Client: A tryptophan sits among the helices at the site I want to cover on a four helix bundle protein from Rhodospirillales.

The target sequence is: MPRERINPKPLYETPTLQFADAEEAWFWFCRCQQLRDAGARLDNGPGDTARPCEPDDIYRTVKGLAKMRRIGGEHLRVLSRFGLRDAPPDRRCREESRAARLWDESIDRLTTALRRKAIVA

My starting nanobody is: EVQLVESGGGLVQAGGSLRLSCAASGFTFSSYAMGWYRQAPGKQRVVVASIDRSGSTDYPDSVKGRFTISRDNAKNTVYLQMNSLKPEDTAVYYCAKYDIFGTEPDHWGQGTQVTVSS

Computed backbone of the complex, before any changes:
Amino acid sequence: MPRERINPKPLYETPTLQFADAEEAWFWFCRCQQLRDAGARLDNGPGDTARPCEPDDIYRTVKGLAKMRRIGGEHLRVLSRFGLRDAPPDRRCREESRAARLWDESIDRLTTALRRKAIVA
Amino acid sequence: EVQLVESGGGLVQAGGSLRLSCAASGFTFSSYAMGWYRQAPGKQRVVVASIDRSGSTDYPDSVKGRFTISRDNAKNTVYLQMNSLKPEDTAVYYCAKYDIFGTEPDHWGQGTQVTVSS
Repeated sequence: MPRERINPKPLYETPTLQFADAEEAWFWFCRCQQLRDAGARLDNGPGDTARPCEPDDIYRTVKGLAKMRRIGGEHLRVLSRFGLRDAPPDRRCREESRAARLWDESIDRLTTALRRKAIVA
Repeated sequence: EVQLVESGGGLVQAGGSLRLSCAASGFTFSSYAMGWYRQAPGKQRVVVASIDRSGSTDYPDSVKGRFTISRDNAKNTVYLQMNSLKPEDTAVYYCAKYDIFGTEPDHWGQGTQVTVSS
């Protein structure tokens, strides 16, 4: 006699998968925000992977770092500009060299904070 | 397409009041900070009020206590209540949408003229 939803297959109810790092999490947030701005309805962000947070949890973590002065306004501008570009600054490009340092500092701080929240592995 | 449409400008006597409205579309209004800027002839455009996505507001000293920014996320509208108007407040007033972190404007309305006569 088959079990009716009493003990479903583990894969059928796949648990959430943490991001590999804060850079993956940040780009995911930016893609979610762009889709929301275009009028798309999102349950858990783009793709099939269930994440252990809402997109705005990542946003609020970045804002918290800024409030605590762990990152500054220039870091926020770089996160916004290159997050919307869906690619990090190119450290081999002289014009993007400063942005690449600010990006790395931002991602380092965000990784520490998101690990504490179990969002990043 | 992001669109910001201001209304409510006009001619008012010194000491009077006006309420500006900015209808927004083409983005998730509740996700972004909004602001009001003004530009007098021959001058740079300057901020007169800002409101972040949590509703926290900020004003320069020149208008603090007289101007109040507010937002209605259900109507996708930001407002500027201007009281105790002075001739120095005469300018074109612009609605602004900020980037996701509220660091700088990335879209502007067409502006609405406010003229304060003595």

How do they meet?

Consultant: All structures and binding outcomes here are computed predictions, with no assay behind them. Numbering runs sequentially along each chain, without an antibody scheme. Your tryptophan is target W26, which joins Y59, V62 and L76 around F101 of the binder's CDR3 loop. Next door, binder I100 touches target F29, Q33 and Y59. CDR1 meets target Q33, R36 and D37, while R53 in CDR2 forms a salt bridge with target D56.

Client: What does I100F do in the binder's CDR3?

Consultant: Predicted binding is weaker, so the starting design remains the template, the best design so far. Phenylalanine keeps isoleucine's contacts with target F29 and Q33 and its backbone hydrogen bond to Y59, but no longer rests against Y59. Binder S31 also loses its hydrogen bond to target Q33. The rigid ring may fit these surroundings less well than a branched chain.

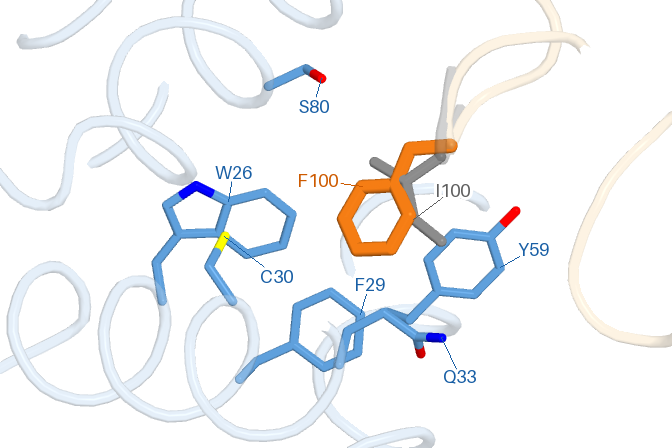
I100F beside target F29, Q33 and Y59, with the old side chain gray, the new one orange and target residues blue. In every panel, a dashed line is a polar contact in that particular model; the text goes by what most predictions agree on, which may be fewer bonds.

Client: And S31T, in CDR1?

Consultant: This variant is a better predicted binder and becomes the template. Threonine hydrogen-bonds to target Q33 just as serine does, and binder T28 now leans against target R36. The added methyl group may help settle the loop while preserving the hydroxyl.

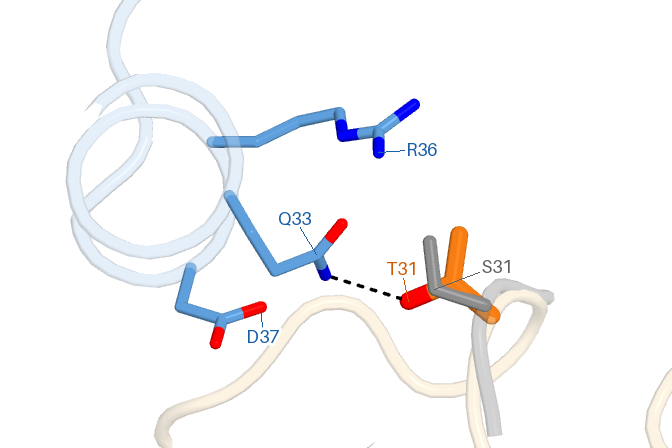
S31T with target Q33, R36 and D37.

Client: How does S54D fare in CDR2?

Consultant: Predicted binding is about the same, and the mutation is not carried forward. Neither serine nor aspartate makes a lasting contact with the target, which probably explains why the added charge matters little. Elsewhere, the backbone hydrogen bond from binder F101 to target K63 disappears without evident cost.

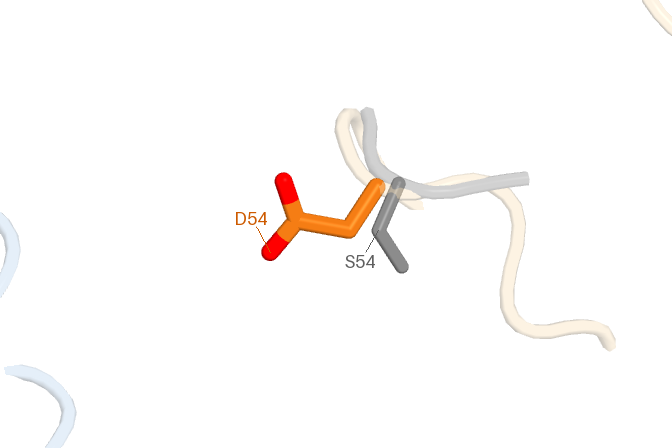
S54D, with no target residue near enough to be drawn.

Client: What about T31H, back in CDR1?

Consultant: It is predicted to be tolerated, without an advantage, so threonine stays. Histidine keeps the hydrogen bond to target Q33 and reaches R36, while binder D99 meets target S80. However, binder T28 and Y32 lose their packing against target R36 and Q33, respectively, and binder R53 loses its salt bridge. The gains and losses may cancel.

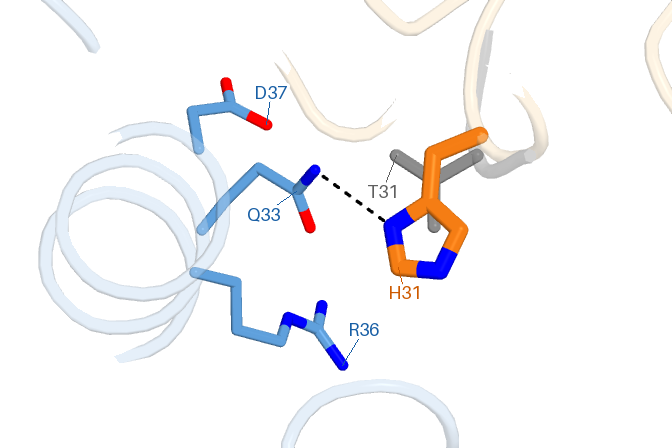
T31H alongside target Q33, R36 and D37.

Client: What happens with T28A in the same loop?

Consultant: Predicted binding is stronger, and the template now carries T28A with S31T. Threonine's side chain hydrogen-bonds to target D37 and to the backbone of R36 and D37. Alanine gives up those bonds, keeping the contact with R36 and its own backbone hydrogen bond to D37. The contacts alone don't explain the gain. Possibly the hydroxyl's bonds fail to repay the cost of taking it out of water.

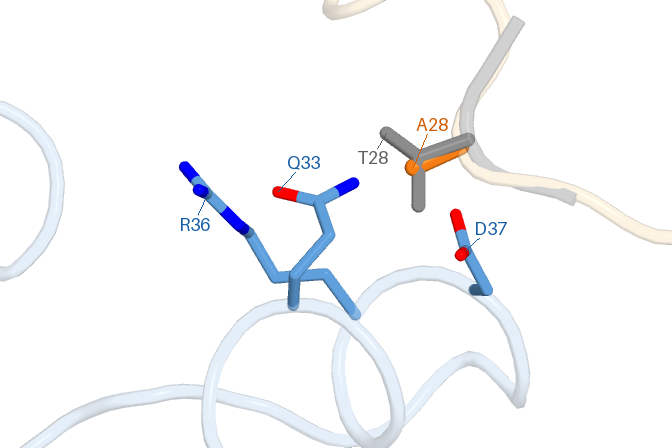
T28A near target Q33, R36 and D37.

Client: How about Y32N, also in CDR1?

Consultant: That variant underperforms the template in silico. Tyrosine lies against target Q33 and D37 and hydrogen-bonds to both, whereas the shorter asparagine hardly reaches them. CDR3 picks up contacts with target R77, S80 and L84, but loses its backbone hydrogen bonds to Y59 and K63. This suggests that the tyrosine also helps position the neighbouring loop.

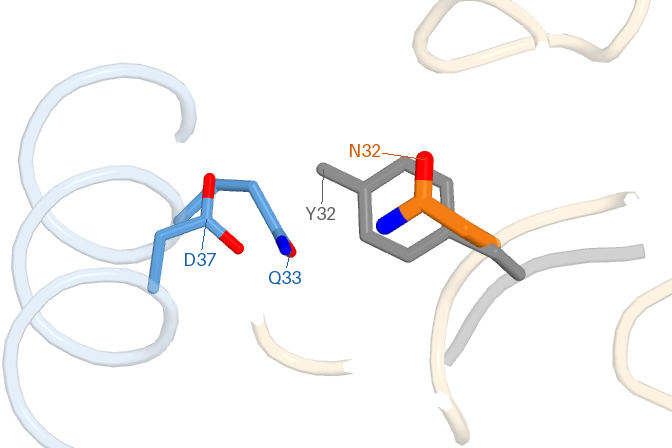
Y32N with target Q33 and D37.

Client: What does F101E do in CDR3?

Consultant: The mutation is predicted to be damaging. Phenylalanine nestles among target W26, Y59, V62, K63 and L76. Glutamate touches W26, L76 and S80 and keeps the backbone hydrogen bond to K63, but loses the packing against Y59, V62 and K63. Binder I100 also lets go of target Y59. A carboxylate is costly to strip of water, and this largely nonpolar pocket probably offers little in return.

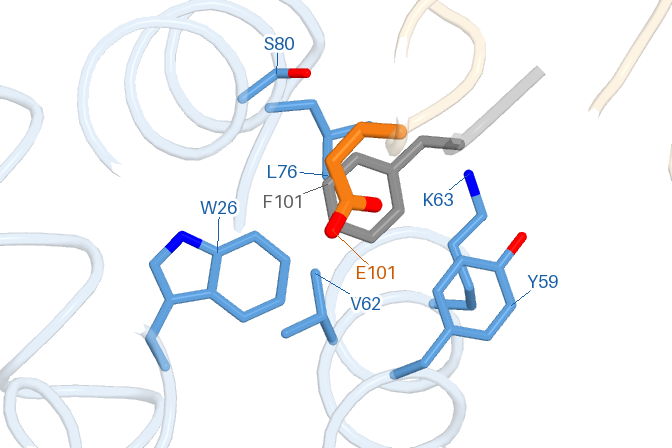
F101E among target W26, Y59, V62, K63, L76 and S80.

Client: And I100E, one position earlier?

Consultant: It makes a poorer predicted binder than the template. Glutamate retains the backbone hydrogen bond to target Y59 and gains a hydrogen bond to S80, which binder F101 now touches too. But isoleucine's packing against target F29, Q33 and Y59 is gone. The new polar contact apparently cannot make up for uncovering that surface.

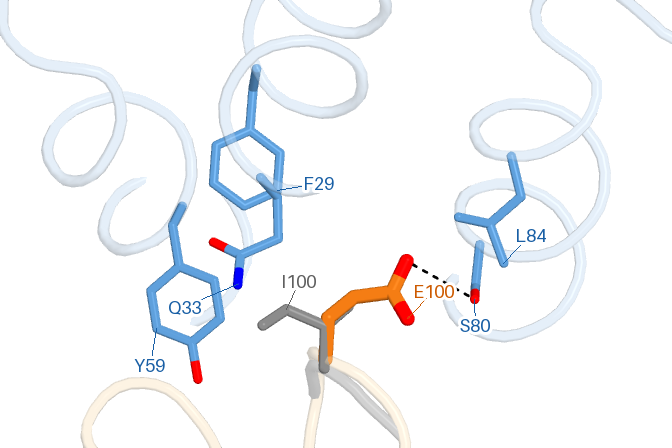
I100E with target F29, Q33, Y59, S80 and L84.

Client: What comes of G26Y in CDR1?

Consultant: Predicted binding is essentially unchanged, so glycine stays. Glycine only grazes target D37, and tyrosine does no more despite its size. The position seems to lie at the rim, where a ring finds little to engage.

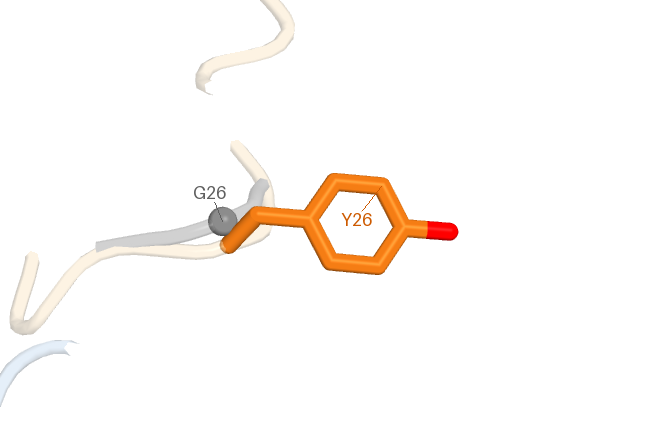
G26Y, with no target residue close enough to appear.

Client: How does R53Y do in CDR2?

Consultant: Here predicted binding is weaker. Arginine pairs with target D56 and lies against Y59, although it also sits near the like charge of target R36. Tyrosine keeps only the Y59 contact, and binder I100 stops packing against that same residue. Losing the salt bridge plausibly costs more than relieving the repulsion returns.

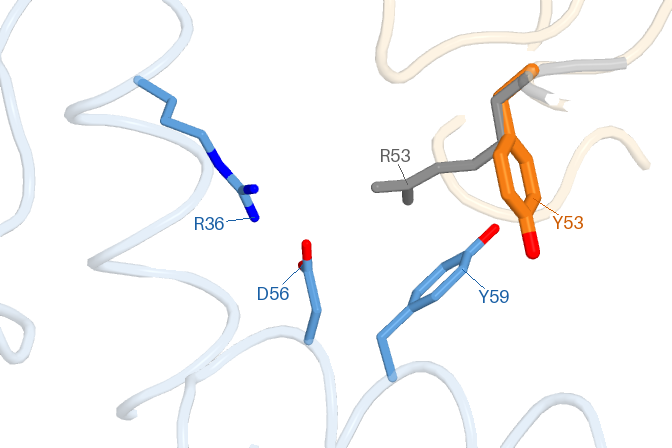
R53Y beside target R36, D56 and Y59.

Client: What about Y32S in CDR1?

Consultant: This variant is a far poorer predicted binder. Serine has no stable contact with the target, so tyrosine's packing and hydrogen bonds with target Q33 and D37 vanish. Binder I100 also loses its contact with Q33 and its backbone bond to target Y59. Fresh contacts from binder A28 to target D37 and binder I100 to target L84 do not compensate. A hydroxyl seems of little use here without the ring that carries it to the target.

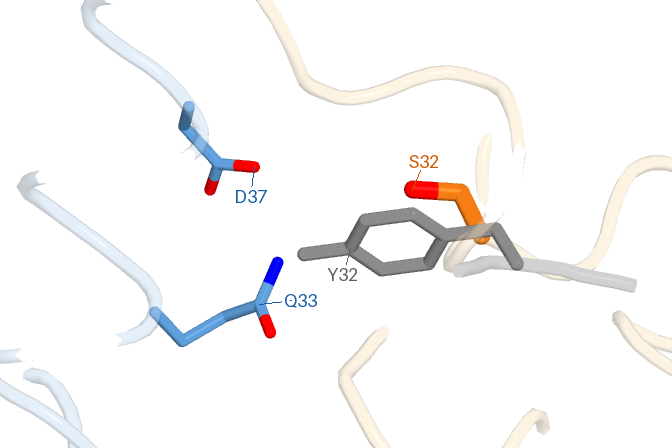
Y32S with target Q33 and D37.

Client: And Y32H at that position?

Consultant: It underperforms the template by a wide margin in silico. Histidine only brushes target Q33 and D37, where tyrosine holds both. Binder T31 gains a contact with target R36, but binder I100 again loses its backbone bond to target Y59. An aromatic ring alone is apparently insufficient, and tyrosine's length and hydroxyl probably work together. The contacts don't show why histidine fares worse than asparagine.

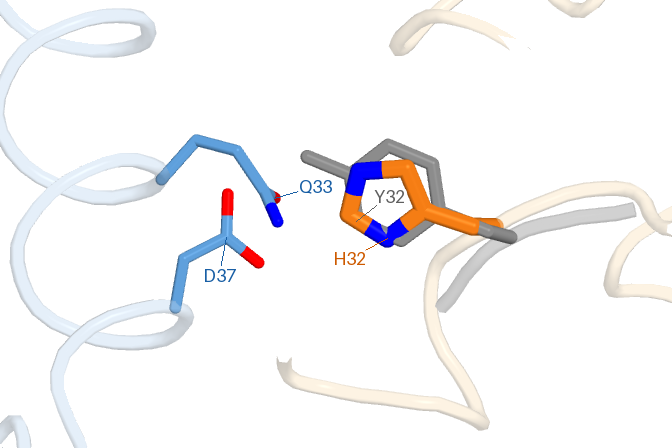
Y32H next to target Q33 and D37.

Client: What does F101L do in CDR3?

Consultant: The mutation is predicted to be advantageous, and it joins T28A and S31T in the template. Leucine keeps phenylalanine's contacts with target W26, Y59, V62 and L76 and the backbone bond to K63, while trading packing against K63 for L79. A branched, nonpolar side chain may match this pocket better than a flat ring, without glutamate's charge.

The surroundings adjust too. Binder T31 meets target R36, binder I100 leaves target Y59 and touches S80, and binder Y32 loses its hydrogen bond to target Q33. Those lost interactions therefore appear dispensable in this setting.

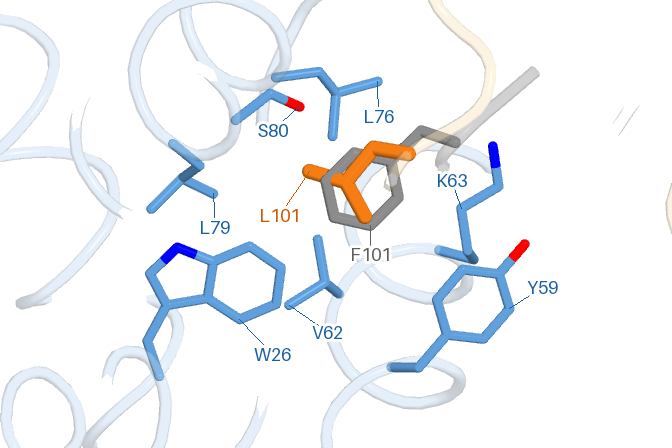
F101L among target W26, Y59, V62, K63, L76 and L79.

Client: How does I100Y fare on that template?

Consultant: It is predicted to be tolerated, with no clear gain, so isoleucine stays. Isoleucine here touches target F29, C30, Q33 and S80. Tyrosine keeps C30 and Q33, reaches L84 and hydrogen-bonds to Q34. Binder Y32 regains its bond to target Q33, the backbone of binder L101 bonds to target S80, and binder T103 meets target R77. So a ring can be accommodated at this position. Either the hydroxyl or the changed template could explain the contrast with I100F.

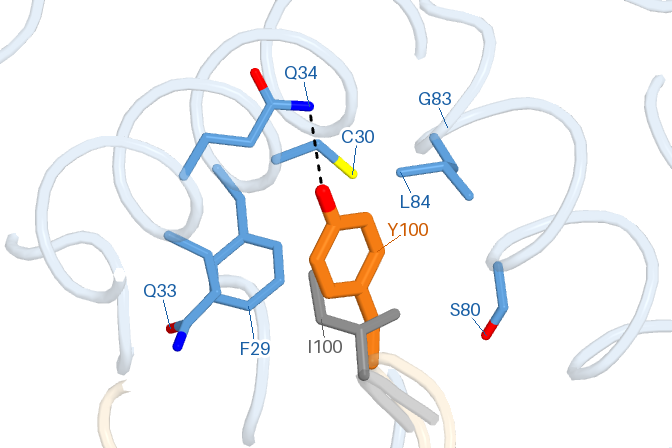
I100Y with target F29, C30, Q33, Q34, S80 and L84.

Client: And G26P in CDR1?

Consultant: The variant is level with the template in silico and is not kept. Proline, like glycine, makes only glancing contact with target D37, although binder Y32 recovers its hydrogen bond to target Q33. Since proline restricts the backbone, glycine's flexibility seems unnecessary here.

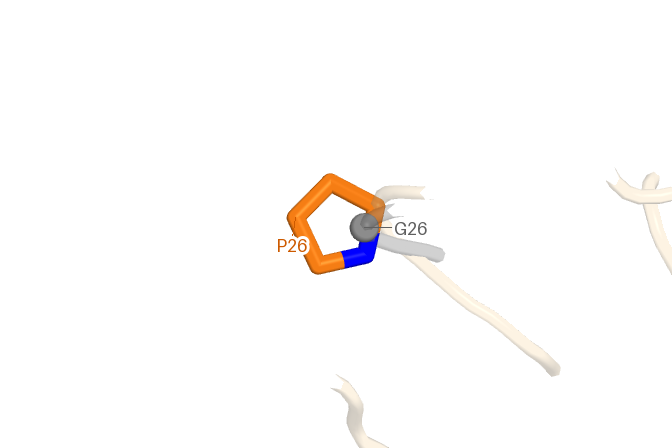
G26P, with no target residue within drawing distance.

Client: What does R53Y do now that the binder carries L101?

Consultant: It again gives a poorer predicted binder. Tyrosine stays against target Y59 but cannot replace arginine's salt bridge to D56. This time no other contact is lost, which points more directly to the charge pair.

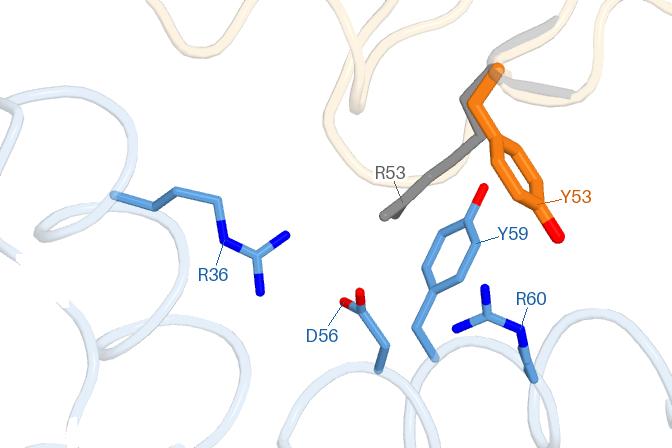
R53Y near target R36, D56, Y59 and R60.

Client: And R53I at the same CDR2 position?

Consultant: Predicted binding is weaker than the template's. Isoleucine also preserves the contact with target Y59 and gives up the pairing with D56. Neither an aromatic nor an aliphatic replacement matches arginine, suggesting that its charge and reach matter. T31H loses the same bridge without a net penalty, though, so other contacts may sometimes compensate.

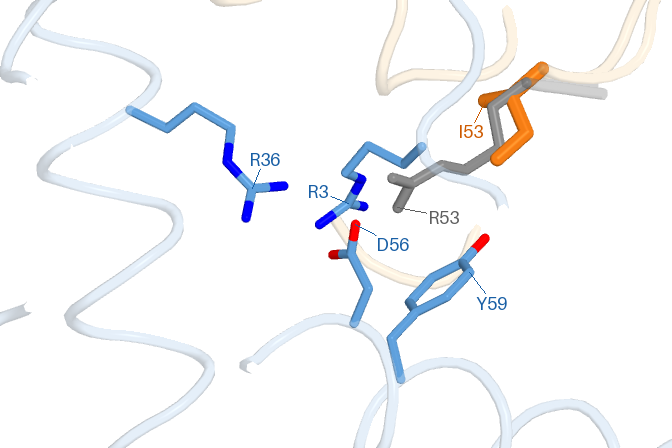
R53I with target R3, R36, D56 and Y59.

Client: Which design comes out best overall?

Consultant: The template carrying T28A, S31T and F101L. It is a far better predicted binder than the start, and its interface is modelled with confidence.

Its sequence is: EVQLVESGGGLVQAGGSLRLSCAASGFAFSTYAMGWYRQAPGKQRVVVASIDRSGSTDYPDSVKGRFTISRDNAKNTVYLQMNSLKPEDTAVYYCAKYDILGTEPDHWGQGTQVTVSS

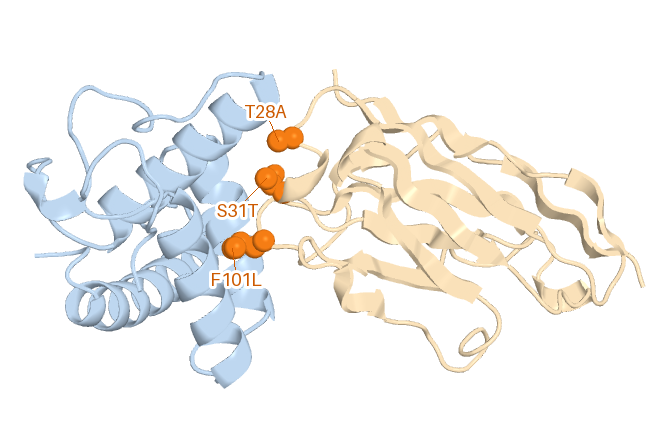
The whole final complex, with the target pale blue, the binder pale orange and the side chains changed by T28A, S31T and F101L as orange spheres.

Client: So what does this target want from a binder?

Consultant: The predictions favor a nonpolar CDR3 tip, supported by polar contacts from the other loops. At binder position 101, leucine is the best of the residues tried for the pocket formed by target W26, Y59, V62, L76 and L79. At binder position 100, isoleucine covers target F29, C30, Q33 and S80, with tyrosine an alternative alongside L101.

In CDR1, they favor tyrosine at 32 to span target Q33 and D37, threonine at 31 to hydrogen-bond to Q33, with histidine comparable, and a small alanine at 28, whose backbone bonds to D37. In CDR2, they favor arginine at 53 opposite target D56. Binder positions 26 and 54 seem indifferent to the mutations tried.

The changes to avoid, by these predictions, are glutamate at binder position 100 or 101, an uncharged replacement for R53 and, above all, a shorter side chain in place of Y32.